Q: The target is the stress-response A/B barrel domain-containing protein from Glycine subgen. Soja.

Target sequence: MGEFKHFVIVKFKEGVAVDDLTKGMEKLVSEIHAVKSFEWGQDIESLDVLRQGFTHAFLMTFNKKEDFVAFQSHPNHVEFSTKFSAAIENIVLLDFPSTLVKAPA

Starting minibinder sequence: SNYLSENSSAEENAALLRRFADRAEKRDPAMAERFRFYADRFEKGIAEAEASGNPKDKRIVVAILLHPFYVNEEYQDEERRLAQ

Backbone model:
């Protein structure tokens, strides 16, 4: 079975302390062993029509879907999600089993 | 509807979760406690979003807090049982 991905692209509201939120995500991941890996980044100012106003992407990787479900249901994640949801202006959220086509060297 | 919904307010979803918890208490007190926990988060989440005044902000909060119920089959099974 392939890995499972939780992929989130957001635009944060003006005035949001984004650094505090990203540090909170890093802490959350350290508390929940179900998460295999977590990485995130800020857009490098892609053309407006392509990025459609979104500014940040977050990618979590799980060994299997059951680990993702455990993460989503974890009380610490639910508490963080309450704060996170209030900070975003727009969001895209995709949860999918990954298809590995080219393995890392 | 007797089901959680992204088209319902946070308060309506919280009230429904509390009714589910009451109905589940004897058979599965751990699930009842879990549903009450989510009800509390809906109520707290909407309070944090109210400062914005934008109706879309409230919809985003509800959708994010509902997400576990769309991905967790155990919760889906319990909801179907308790909605009867």
């Amino acid at each position: 079975m392939g890995e499972f991905k939780h992929f989130v692209i957001v635009k944060f509201k003006e005035g949001v302390a984004v650094d505090d939120l990203t540090k909170g995500m890093e802490k959350l991941v350290s508390e929940i062993h179900a998460v295999k890996s977590f990485e995130w980044g800020q857009d490098i100012e892609s053309l407006d029509v392509l990025r459609q106003g979104f500014t940040h992407a977050f990618l979590m990787t799980f060994n299997k879907k059951e680990d993702f479900v455990a993460f989503q249901s974890h009380p610490n994640h639910v508490e963080f999600s309450t704060k996170f949801s209030a900070a975003i202006e727009n969001i895209v959220l995709l949860d999918f089993p990954s298809t590995l086509v080219k393995a890392p060297a | 509807s007797n089901y959680l919904s992204e088209n319902s307010s946070a308060e309506e979803n919280a009230a429904l979760l509390r009714r589910f918890a009451d109905r589940a208490e004897k058979r599965d007190p751990a699930m009842a406690e879990r549903f009450r926990f989510y009800a509390d988060r809906f109520e707290k989440g909407i309070a944090e979003a109210e400062a914005s005044g934008n109706p879309k902000d409230k919809r985003i909060v509800v959708a994010i807090l509902l997400h576990p119920f769309y991905v967790n089959e155990e919760y889906q099974d319990e909801e179907r049982r308790l909605a009867q």

A: All structures and binding effects here are computational predictions, with no experimental measurements behind them.

Q: Is G45→T + Y75→H predicted to make this binder stickier to the target?

A: No, less sticky. In the binder's second helix, threonine settles against target T82, which glycine only grazes. But histidine in the fourth helix loses most of tyrosine's contact with target S73, and binder N72 loses its hydrogen bond to that serine. Those losses may outweigh the gain. The start remains the parent sequence.

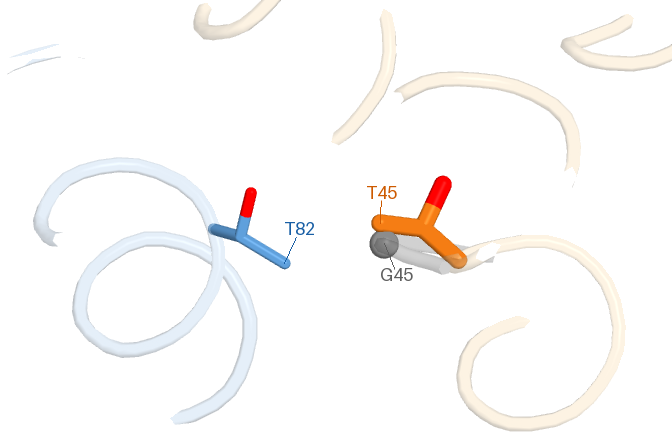
G45→T beside target T82, with the old side chain gray, the new one orange and target residues blue. These views use one predicted model apiece and draw its polar contacts as dashes; only those that persist from model to model count as bonds in the text.

Q: Tell me plainly whether E48→P + P68→G should help or harm binding.

A: It is predicted to harm it badly, leaving no reliable bound arrangement. In the parent sequence, E48 skims target T82, K83 and A86, while P68, in the third helix, rests on target Q72. Proline can kink a helix and glycine adds flexibility, so either could distort the binding face.

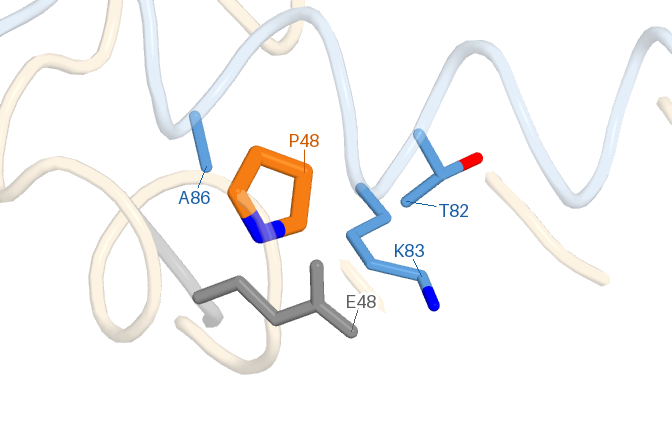
E48→P laid onto the parent sequence's pose, near target T82, K83 and A86.

Q: Does I60→L + V61→D strengthen the binder's modelled hold?

A: No, predicted binding gets much weaker. Leucine shifts position 60's packing from target I88 to I91, aspartate hardly reaches target S85 where valine sits snugly, and binder K56 loses its hydrogen bond to target N90. A charge beside this nonpolar patch is plausibly costly.

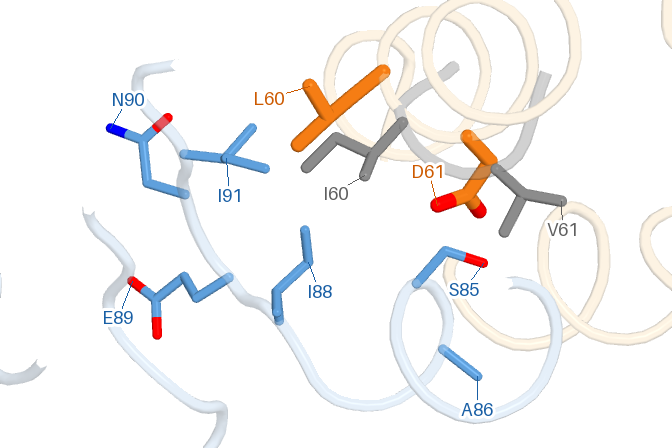
I60→L + V61→D with target S85, A86, I88, E89, N90 and I91.

Q: State whether L65→A + V71→I is expected to be favourable for binding.

A: Unfavourable, by prediction. Isoleucine keeps valine's contacts with target F68 and Q72 and adds V69. Alanine, however, gives up leucine's light touch on target V78 and T82, and binder R41 and Y75 lose packing too. Shrinking the leucine may leave the third helix less supported.

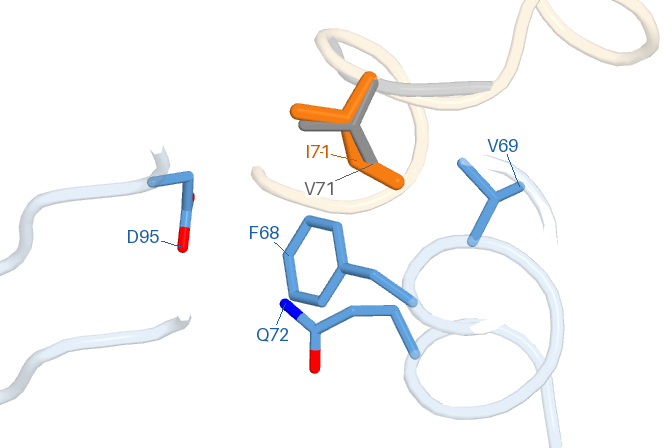
V71→I with target F68, V69, Q72 and D95.

Q: Does E48→F + P68→T weaken predicted binding?

A: Yes, it does. Phenylalanine gains packing on target A86, but threonine trades proline's close fit against target Q72 for glancing contacts with Q72, H77, V78 and S81. Binder K56 also loses its bond to target N90, suggesting a poorer overall fit.

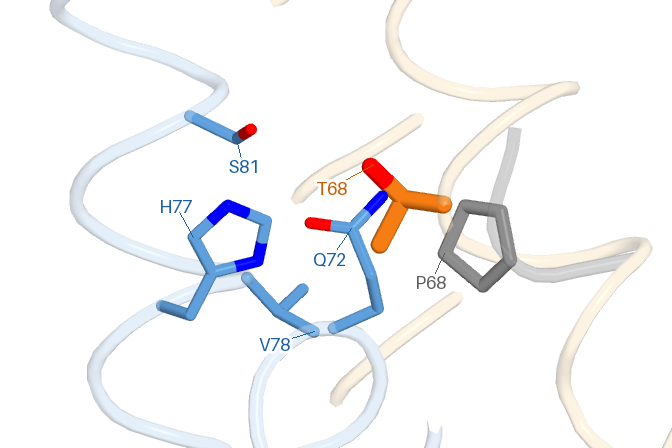
P68→T with target Q72, H77, V78 and S81.

Q: Relative to the parent sequence, is K44→Q + V61→M a tighter or looser binder in the model?

A: Neither; predicted affinity is about the same. Glutamine sits closer to target T82 than lysine does, while methionine sits more loosely on target S85 than valine. Binder K56 gains a hydrogen bond to the target's E89 backbone, and binder R41 loses packing on T82. These shifts may cancel, and the parent sequence stays.

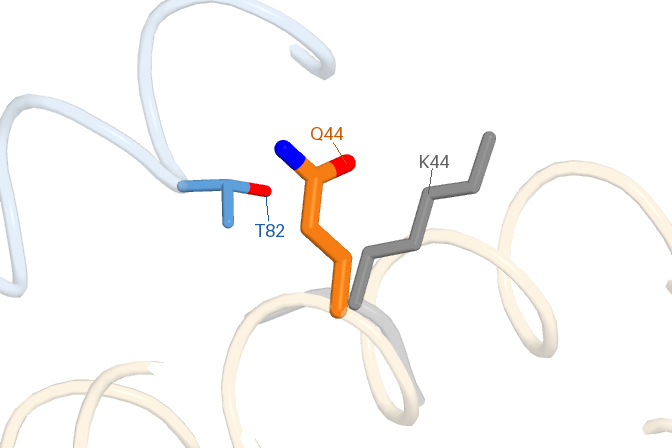
K44→Q beside target T82.

Q: Should D57→I + L65→E make the binder stickier?

A: No, it is modelled as less sticky. Isoleucine leans on target E89 but cannot replace aspartate's salt bridge to target K13, and glutamate at 65 finds no lasting partner. Binder R41 exchanges packing for new hydrogen bonds, and binder Y38 slips off target V78. The missing charge pair is a likely contributor.

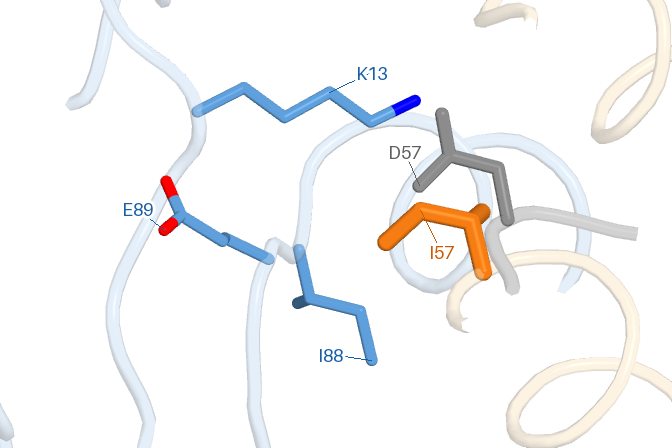
D57→I with target K13, I88 and E89.

Q: Plainly, do the predictions say R34→H + E48→D helps or harms?

A: Harms. In the second helix, histidine loses arginine's faint contact with target S73, and the shorter aspartate brushes only target A86, no longer T82 or K83. Such marginal contacts do not explain the decline well.

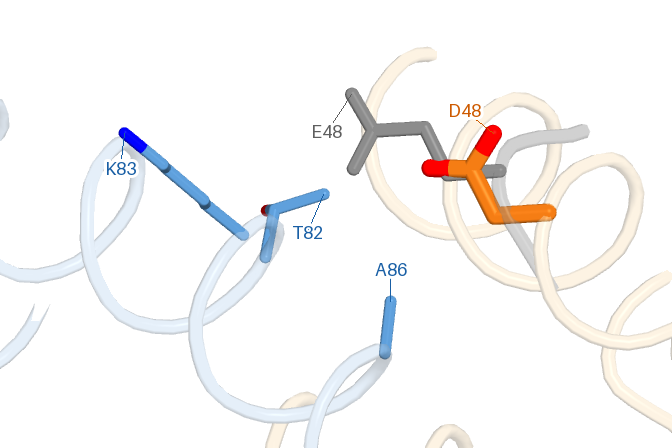
E48→D near target T82, K83 and A86.

Q: Does I64→M + N72→R strengthen the computed hold on the target?

A: No, predicted binding gets far weaker, with no dependable placement. Binder I64 normally rests on target S85, while N72, in a binder loop, lies against target V69 and hydrogen-bonds to S73. Longer, more flexible side chains may not fit these spots.

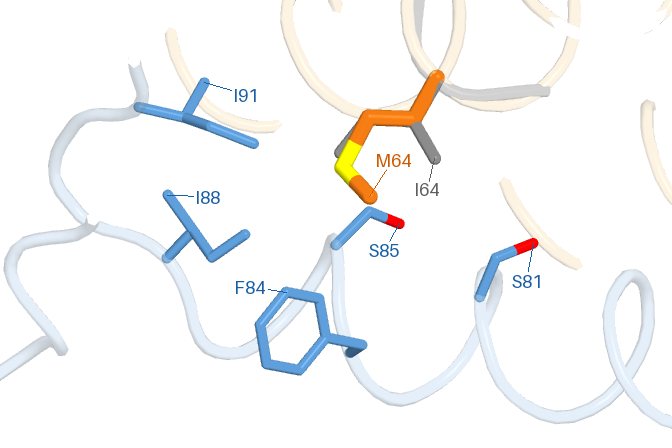
I64→M with target S81, F84, S85, I88 and I91.

Q: Is Y38→T + G45→N favourable or unfavourable in the predictions?

A: Unfavourable. Asparagine adds a hydrogen bond to target S85, but threonine loses the tyrosine ring's packing on target V78, and binder Y75 leaves target S73. An exposed hydrogen bond competes with water and may not repay uncovering a nonpolar surface.

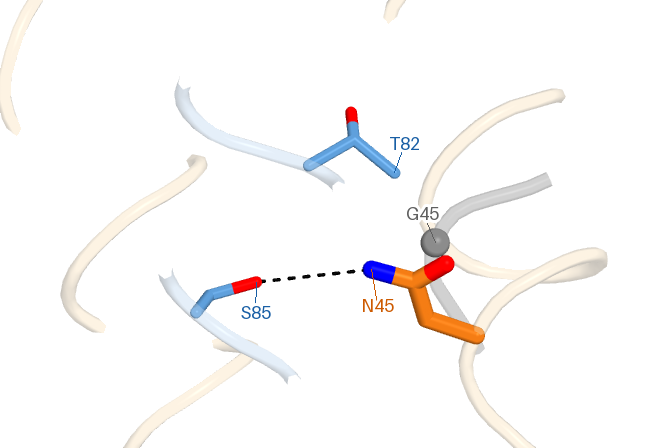
G45→N with target T82 and S85.

Q: Is R34→Q + N72→Q expected to weaken binding?

A: Yes, severely; no convincing complex is predicted. Binder R34 only skims target S73, whereas N72 hydrogen-bonds to it. Glutamine carries the same amide one carbon farther out, so length at 72 is a suspect, though both substitutions arrive together.

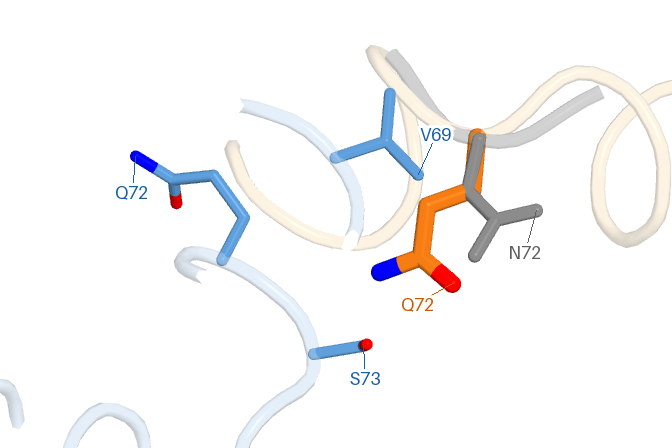
N72→Q with target V69, Q72 and S73.

Q: Against the parent sequence, should R34→L + K44→G bind more tightly or more loosely?

A: More loosely, the model says. Leucine grazes target S73 and P75, and glycine loses lysine's slight contact with target T82. Binder Y38 and L65 gain contacts while R41 and Y75 lose some, so the interface gives no clear reason. Glycine may destabilize the second helix.

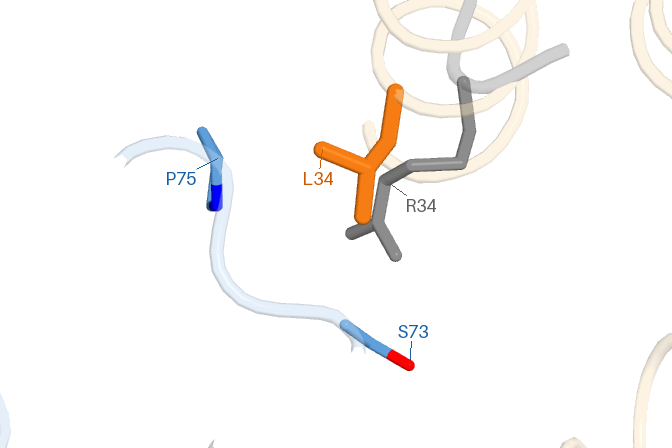
R34→L near target S73 and P75.

Q: Does R41→Q + A51→K make the modelled binder stickier?

A: Yes, it is predicted to be stickier. Glutamine keeps arginine's packing on target V78 and E79 and its hydrogen bond to T82, although it no longer packs against T82. Position 51, also in the second helix, has no lasting target contact either way. A shorter side chain may make that bond with less loss of freedom, or lysine may help indirectly. This candidate becomes the parent sequence.

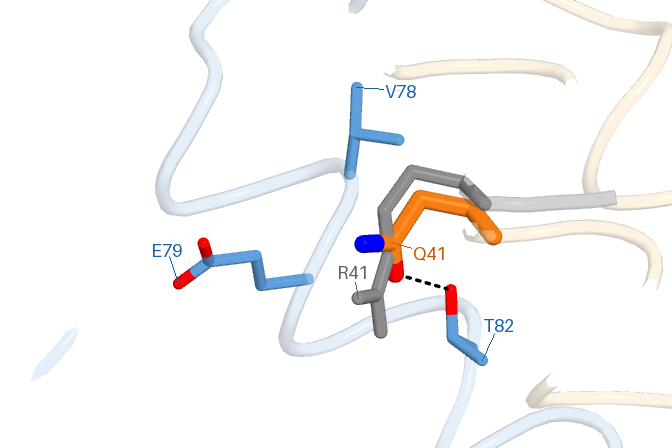
R41→Q with target V78, E79 and T82.

Q: Tell me whether F69→L + Y70→R is predicted to help or harm.

A: It helps. Neither third-helix position steadily touches the target before or after, and binder Y75 even loses its packing on target S73. Contacts do not explain the gain, which might come from the binder's own fold. Both substitutions join the parent sequence.

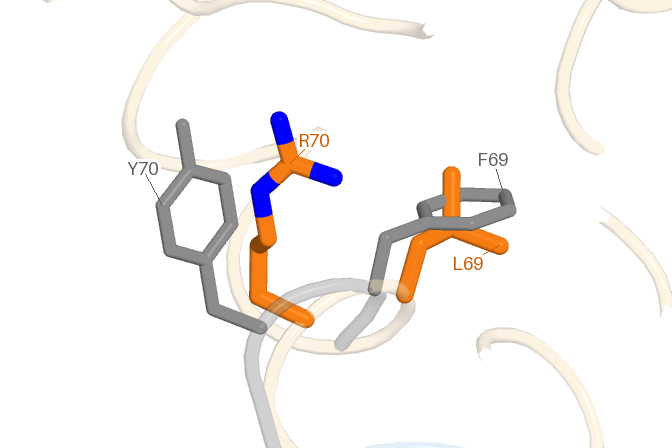
F69→L + Y70→R, with no target residue close enough to draw.

Q: Should F37→R + H67→F strengthen the binder's grip?

A: No, predicted binding gets much weaker, and the placement becomes uncertain. Binder F37 covers target P75, V78 and E79, while H67 lies on target L93 and hydrogen-bonds to D95. Arginine brings charge to a partly nonpolar patch and phenylalanine cannot make that bond, so either could be responsible.

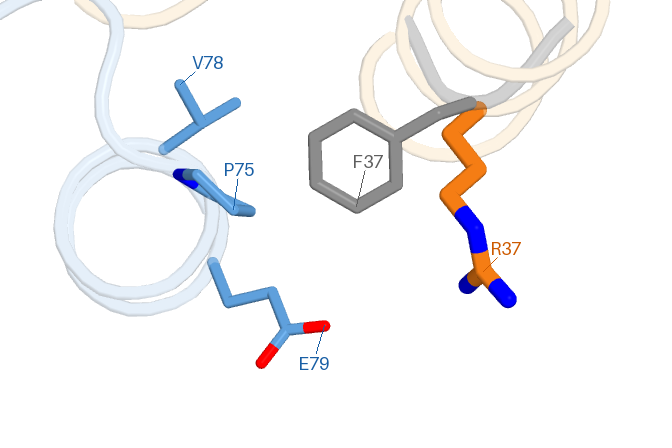
F37→R laid onto the parent sequence's pose, near target P75, V78 and E79.

Q: State whether E48→I + N72→Q looks favourable in the model.

A: Strongly unfavourable for predicted binding. Isoleucine packs on target A86, as glutamate does in the current parent sequence. Glutamine only grazes target V69 and S73, losing asparagine's hydrogen bond, and binder Y75's new contacts with target E66 and V69 do not compensate. This again suggests that length matters at 72.

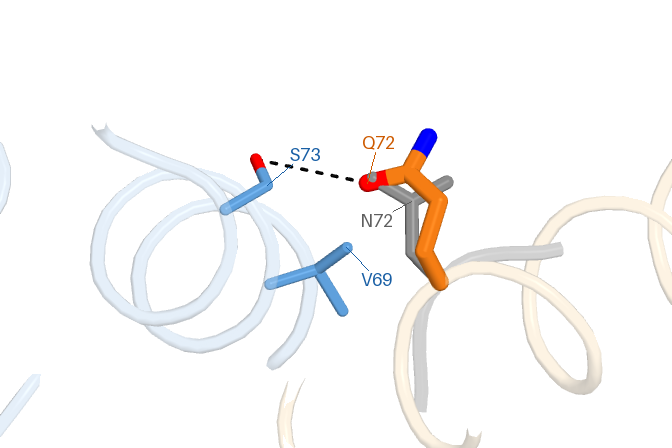
N72→Q beside target V69 and S73.

Q: Does D57→V + V61→S weaken computed binding?

A: Yes, it does. Serine keeps contact with target S85 and adds a hydrogen bond to its backbone. Valine at 57, however, merely brushes target K13, I88 and E89. As with isoleucine there, the salt bridge disappears, which probably costs more than serine supplies.

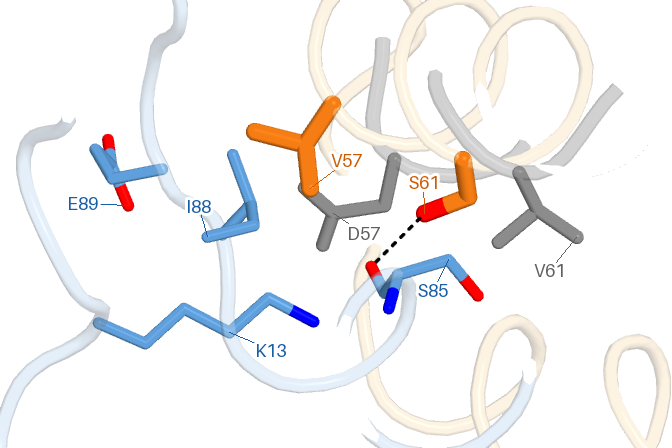
D57→V + V61→S with target K13, S85, I88 and E89.

Q: Which design comes out best overall?

A: The one carrying R41→Q + A51→K + F69→L + Y70→R, which is predicted to bind far better than the start, with a confidently modelled interface.

Final sequence: SNYLSENSSAEENAALLRRFADRAEKRDPAMAERFRFYADQFEKGIAEAEKSGNPKDKRIVVAILLHPLRVNEEYQDEERRLAQ

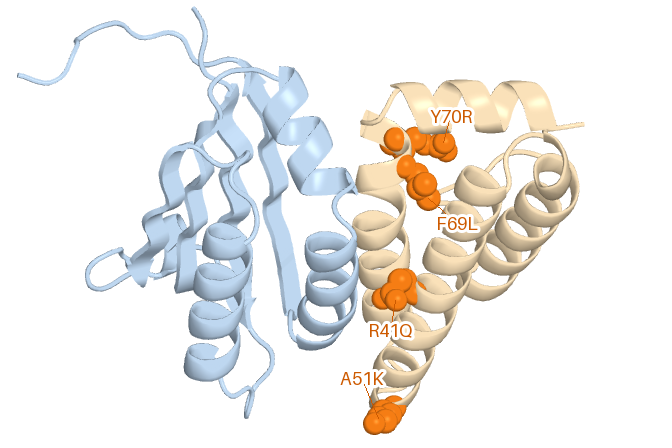
The final complex, with the target pale blue, the binder pale orange and side chains that differ from the start as orange spheres.

Q: What does this target want from a binder?

A: The predictions favour largely nonpolar cover along its helical face: binder F37 and Y38 over target V78, V61 and I64 on S85, L65 on S81 and T82, P68 on Q72, and V71 on F68 and Q72. Binder I60 extends that cover to target I88.

They also favour well-placed polar partners: binder Q41 for target T82, K56 for N90, the acidic D57 for K13, H67 for D95, and the short amide of N72 for S73.

Since substitutions come in pairs, individual effects remain inferences. Still, the predictions argue against lengthening binder 72, removing the acid at 57, putting charge at 37, 61 or 65, and introducing proline or glycine into the helices. Extra contacts alone do not ensure better predicted binding, and positions away from the interface deserve attention too.